Substitutions in a nanobody designed against a Chloroflexota ferredoxin subunit

The target is the bifunctional 3-phenylpropionate/cinnamic acid dioxygenase ferredoxin subunit from Chloroflexota.

Target sequence: MYQKIGHLNDFKNNQIVTYFYDDREILTVKIQDEIFAVDNICSHAEEQLCEGAVIENEIECPRHGARFNLKTGEATEGPALLPIDTFNIKMSDNGDILIES

Starting nanobody, numbered sequentially rather than by an antibody scheme: DVQLVESGGGLVQPGGSLRLSCAYSGSVSSIRYMDWYRQAPGKERELVAGIARIYNTGADSTNYADSVKGRFTISRDSAKNTVYLQMNSLKPEDTAVYYCNARGYLNRKLESYWGQGTQVTVSS

All structures and binding effects described here are computed, not measured.

Round 1 introduces G50D in CDR2, where the binder's Gly50 only grazes target Leu82. The substitution is predicted to compromise affinity severely relative to the starting design, and it is dropped. No reliable binding geometry emerges, but a plausible reason is that aspartate brings bulk and a poorly solvated charge next to a hydrophobic side chain.

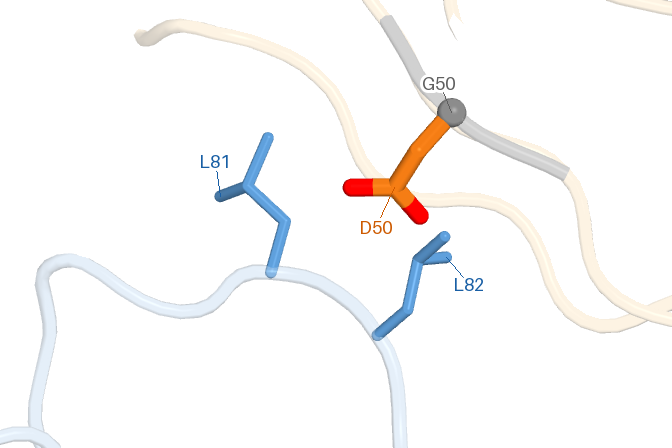
G50D overlaid on the earlier pose near target Leu81 and Leu82, with the old side chain gray, the new one orange and target residues blue. Only one of the repeated predictions is pictured each time, with dashes for its possible hydrogen bonds; the description keeps to bonds found in a majority of the models.

Round 2 tests R103Q in CDR3, replacing an arginine that hydrogen-bonds to the backbone of target Ser43. R103Q is likely detrimental to binding relative to the starting design and is not kept. The variant's placement is uncertain. The shorter, neutral glutamine may be unable to reach the backbone as arginine does.

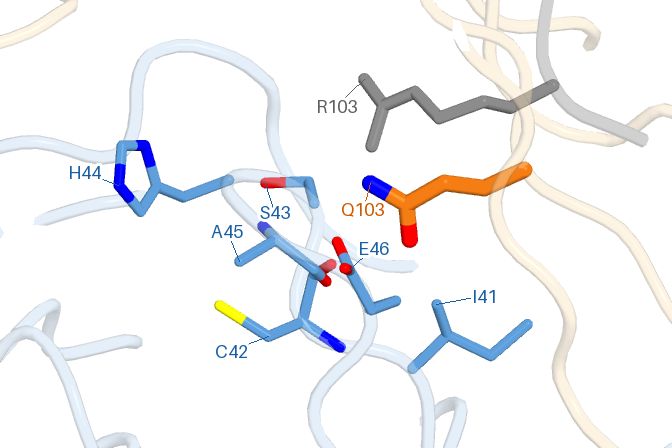
R103Q beside target residues Ile41 to Glu46.

Round 3 combines R103N+N107R+R108G in CDR3. Arg103 bonds to the target's Ser43 backbone, Asn107 brushes target Asp23, and Arg108 lies against target Phe20 and Asp23, forming a salt bridge with the latter. Predicted affinity goes down sharply, and the starting design stands. The complex cannot be modelled with confidence. Removing both interacting arginines probably strips the loop of its anchors, although the individual effects cannot be separated.

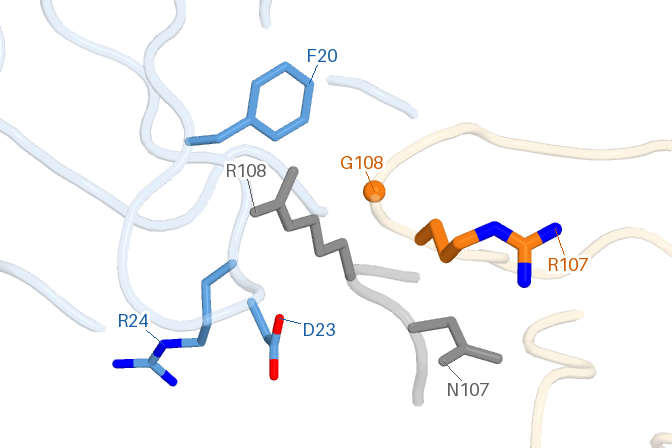
R108G and N107R near target Phe20, Asp23 and Arg24.

Round 4 makes Y33T in CDR1. The binder's Tyr33 rests on target Ser43 and Leu82 and hydrogen-bonds to the backbone of Pro83. With Y33T in place, predicted binding falls, and the substitution is discarded. No dependable pose is found. Threonine retains a hydroxyl but is probably too short to span these two stretches of the target as the aromatic ring does.

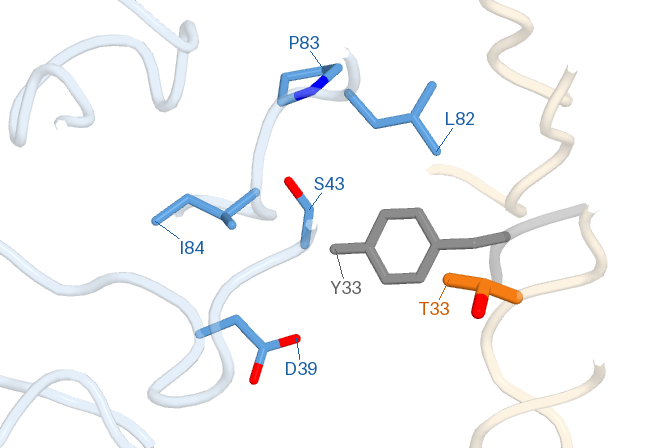
Y33T with target Asp39, Ser43, Leu82, Pro83 and Ile84.

Round 5 tests R108Y, replacing the CDR3 arginine that contacts target Phe20 and pairs with Asp23. The substitution boosts predicted affinity greatly, and this variant becomes the best design so far. Tyr108 gives up the salt bridge but packs against target Phe20, Asp23 and now Arg24, while the binder's Tyr105 also settles against Asp23. A broad aromatic face seems to suit this patch better than a flexible cation, perhaps partly because it avoids placing positive charge near the target's Arg24.

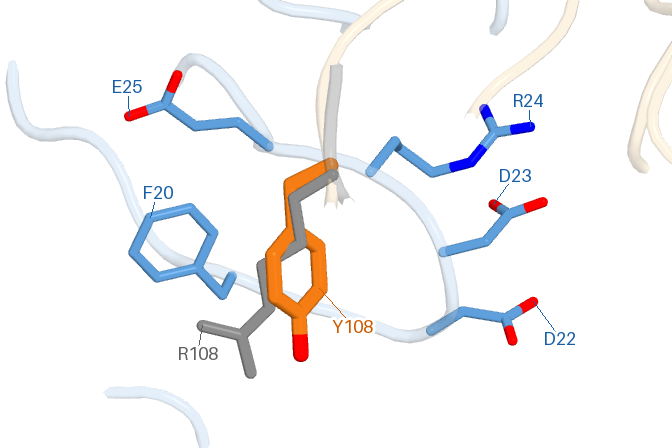
R108Y against target Phe20 and Asp22 to Glu25.

Round 6 pairs D35W+R103Q. Asp35 in CDR1 makes only glancing contact with target Leu82, and Arg103 bonds to the target's Ser43 backbone. The pair is likely detrimental to binding relative to the best design so far, and neither substitution is retained. Trp35 packs against Leu82, and Gln103 hydrogen-bonds to target Glu46 instead of Ser43. Because R103Q was also unfavorable alone, it may account for the decline, leaving the value of the tryptophan unresolved.

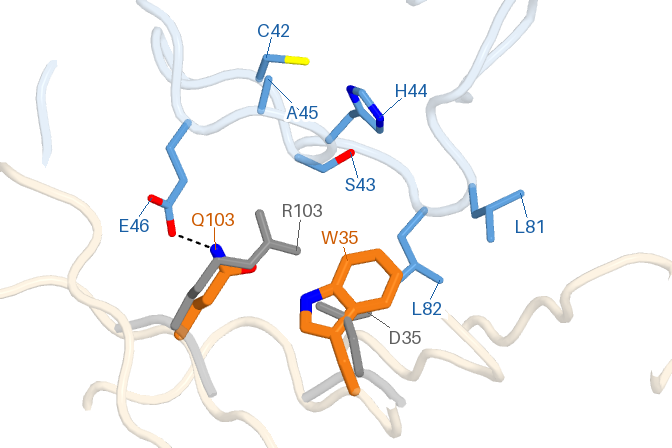
R103Q and D35W with target Cys42 to Glu46, Leu81 and Leu82.

Round 7 applies D35N+Y108D, changing the binder residue at the edge of target Leu82 and the tyrosine lying on target Phe20, Asp23 and Arg24. Predicted affinity for this variant goes down steeply, and it is set aside. Its binding mode is unresolved. Asp108 would remove the aromatic surface and put a negative charge near the target's Asp23, a likely liability, though D35N may contribute as well.

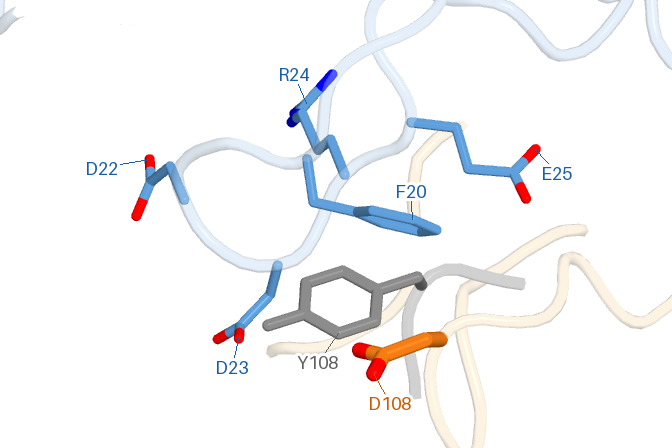
Y108D near target Phe20 and Asp22 to Glu25.

Round 8 introduces S112K in CDR3, where the serine scarcely reaches target Glu46. With S112K in place, predicted binding stays about level, so the best design so far keeps its serine. Lys112 forms a salt bridge with Glu46. At the margin of an interface, such a pair may gain little more than it costs to displace water and restrain a long side chain.

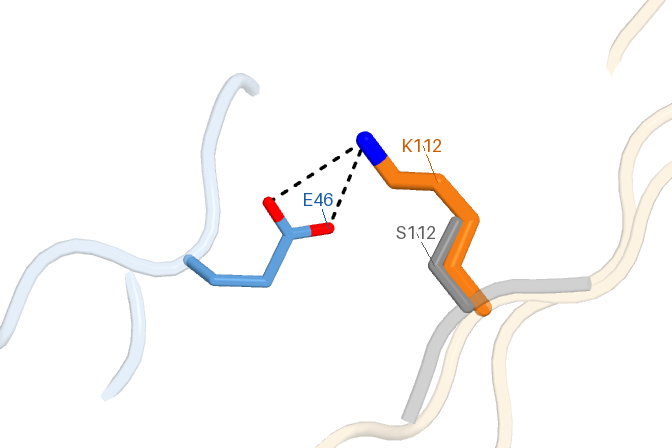
S112K beside target Glu46.

Round 9 tries S112T at the same serine on the fringe of target Glu46. The substitution is predicted to compromise affinity and is not carried forward. Thr112 hydrogen-bonds to Glu46, so the contacts do not explain the loss. Its branched side chain might disturb the conformation of the loop.

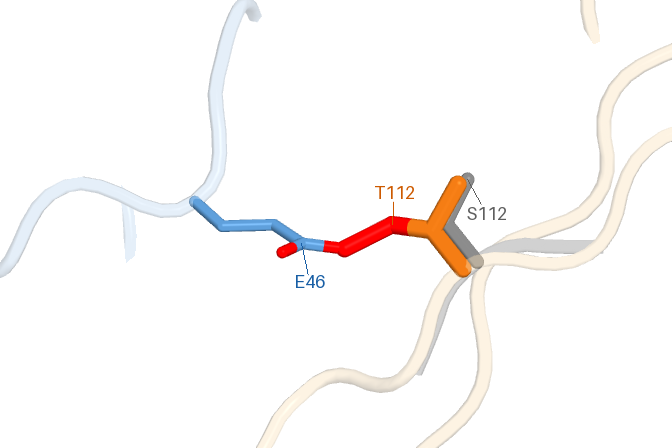
S112T beside target Glu46.

Round 10 makes L110G, removing a CDR3 side chain that sits against target Ile41. L110G is likely highly detrimental to binding relative to the best design so far, and the leucine stays. The variant has no well-defined pose. Glycine would both forfeit the hydrophobic contact and loosen the loop that presents the binder's Tyr105 and Tyr108.

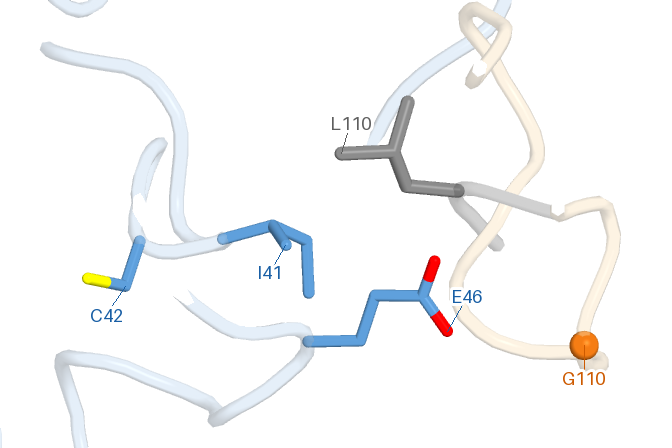
L110G overlaid on the earlier pose near target Ile41, Cys42 and Glu46.

Round 11 combines Y55R+N56K+L106R. In CDR2, Tyr55 hydrogen-bonds to target Asp22, lies against Arg24, Asp85 and Phe87, and bonds to Asp85 through its own backbone, while Asn56 bonds to the backbone of target Thr86. Leu106 in CDR3 has no persistent target contact. Predicted affinity goes up, and this variant becomes the best design so far.

Arg55 keeps the backbone bond to Asp85 and the packing on Asp85 and Phe87, and adds a bond to the Thr86 backbone. Lys56 hydrogen-bonds to target Thr86 and Asn88 and lies along Thr86 and Phe87. Arg106 makes no lasting contact, and the binder's Tyr105 shifts its packing from target Asp23 to Asp39. Long, positive side chains plausibly suit this acidic surface, but no single substitution can be credited.

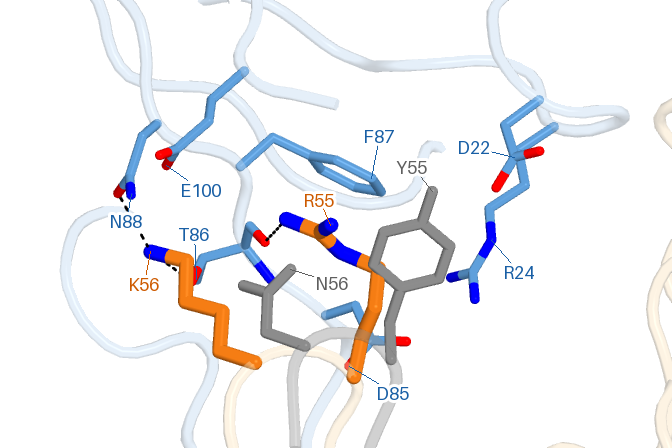
Y55R and N56K near target Asp22, Arg24, Asp85 to Asn88 and Glu100.

Round 12 tests R32K+K56R. Arg32 in CDR1 packs and pairs with target Asp85 but also sits near the like-charged target Arg24. Lys56 contacts target Thr86, Phe87 and Asn88. With R32K+K56R in place, predicted binding rises, and both substitutions join the best design so far. Lys32 preserves the packing and salt bridge with Asp85 without the close approach to Arg24. Arg56 retains only a hydrogen bond to Thr86, and the binder's Arg55 loses its bond to that residue's backbone. Since contacts are lost overall, relief of charge repulsion is a reasonable explanation, although neither substitution is tested alone.

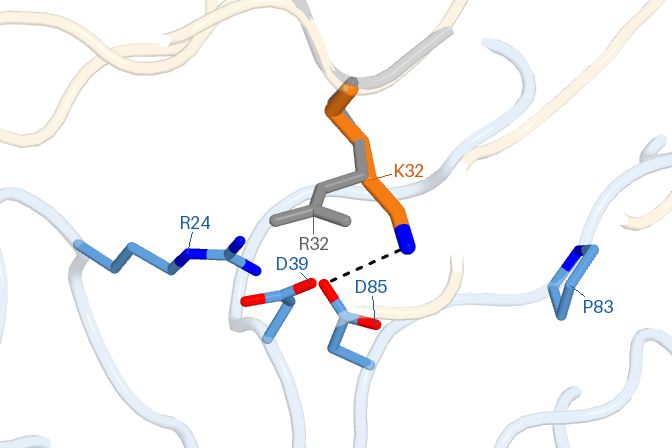
R32K with target Arg24, Asp39, Pro83 and Asp85.

Round 13 applies G50D+E111T. The binder's Gly50 lies just within reach of target Leu82, and Glu111 in CDR3 has no stable partner on the target. The pair is predicted to compromise affinity severely and is dropped. No trustworthy pose is obtained. The result echoes round 1, suggesting that aspartate at position 50 is enough to explain it and revealing little about E111T.

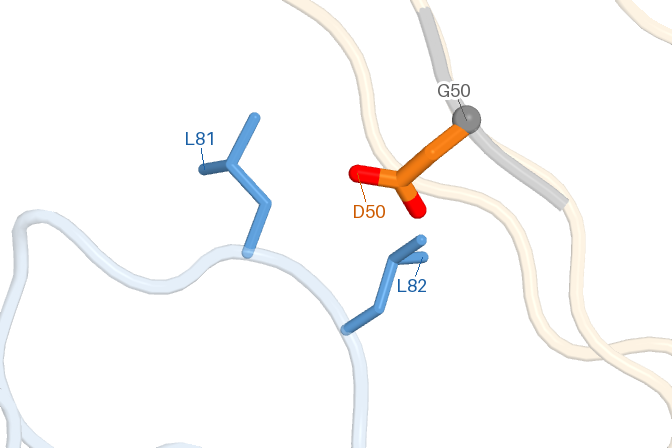
G50D overlaid on the earlier pose near target Leu81 and Leu82.

Round 14 combines D35S+A52L+R55Q. The binder's Asp35 skims target Leu82, and Ala52 packs against it. Arg55, which in the best design so far forms a salt bridge with target Asp22 despite the nearby Arg24, also lies on Asp85 and Phe87 and keeps its backbone bond to Asp85. The combination is likely highly detrimental to binding and is not retained.

Ser35 remains marginal, while Leu52 meets Pro83 instead of Leu82. Gln55 keeps the backbone bond and the Phe87 contact but loses the salt bridge and the packing on Asp85. Elsewhere on the binder, Ser61 leaves Pro83, Leu47 reaches Leu82, and Lys32 presses against the like-charged target Arg24. The larger leucine may shift the interface, compounding the lost charge pair, but the causes are not isolated.

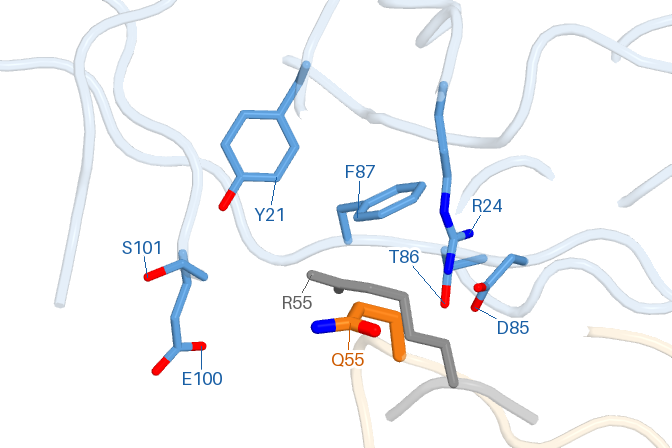
R55Q near target Tyr21, Arg24, Asp85 to Phe87, Glu100 and Ser101.

Round 15 pairs I54L+Y108G. Ile54 in CDR2 rests on target Pro83. Tyr108 covers target Phe20, Asp23 and Arg24 and shares a main-chain hydrogen bond with Asp23. Predicted affinity for the variant goes down, and it is discarded. Leu54 still contacts Pro83, Gly108 preserves the main-chain bond, and the backbone of the binder's Asn107 gains a bond to Asp23. The missing aromatic packing is the likeliest cause, consistent with round 5, though an effect of I54L cannot be excluded.

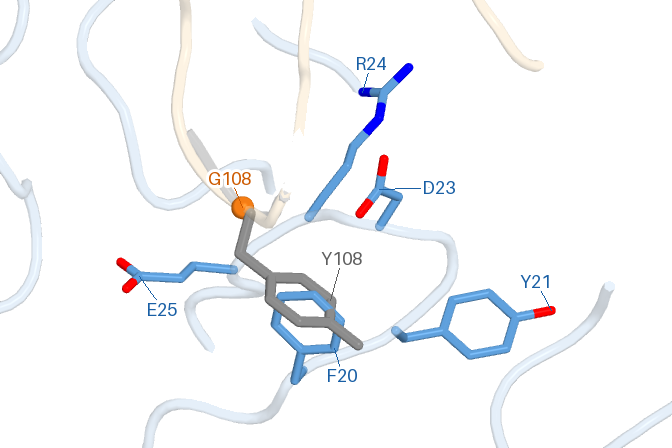
Y108G near target Phe20, Tyr21 and Asp23 to Glu25.

Round 16 revisits S112K, with the binder's Ser112 now making no consistent target contact. With S112K in place, predicted binding stays essentially level, and the substitution is not adopted. Lys112 again pairs with target Glu46, reinforcing the inference that this peripheral salt bridge adds little.

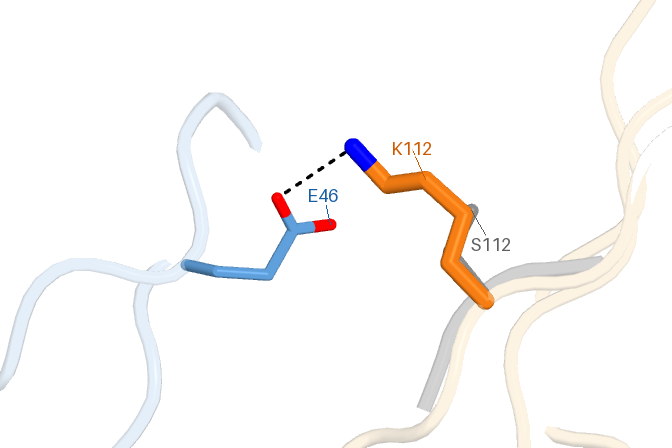
S112K beside target Glu46.

The best design overall comes from round 12 and differs from the start by R32K+Y55R+N56R+L106R+R108Y. It is predicted to bind far better than the starting nanobody, and its interface is modelled with confidence.

Final sequence: DVQLVESGGGLVQPGGSLRLSCAYSGSVSSIKYMDWYRQAPGKERELVAGIARIRRTGADSTNYADSVKGRFTISRDSAKNTVYLQMNSLKPEDTAVYYCNARGYRNYKLESYWGQGTQVTVSS

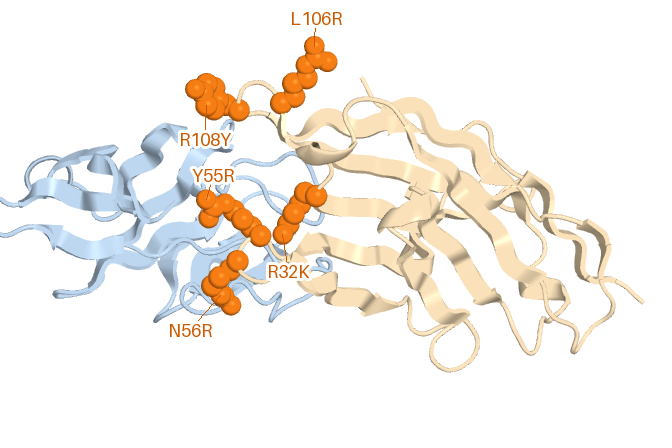
The whole final complex, with the target pale blue, the binder pale orange and side chains that differ from the start shown as orange spheres.

The predictions favor a binder that covers the target's nonpolar surfaces closely. The clearest gain comes from an aromatic residue at binder position 108, lying on target Phe20, Asp23 and Arg24. Tyr33 spanning target Ser43, Leu82 and Pro83, and Leu110 on target Ile41, also appear to need their bulk, while position 103 favors an arginine that reaches the Ser43 backbone. The binder's Tyr105 contacts target Arg24 and Asp39, and its Leu47, Ile54, Ser61 and Asn63 line Leu81 and Pro83, although their individual importance is untested.

Around target Asp22, Asp85 and Thr86, the predictions favor positive side chains, here Lys32, Arg55 and Arg56, preferably with position 32 clear of target Arg24. They favor keeping positions 50 and 52 small beside target Leu82, with the evidence at 52 resting on a combined variant. They disfavor aspartate at 50 and probably at 108, as well as shortening the side chains at 33, 103, 108 or 110. New polar contacts from position 112 to target Glu46 bring no predicted benefit.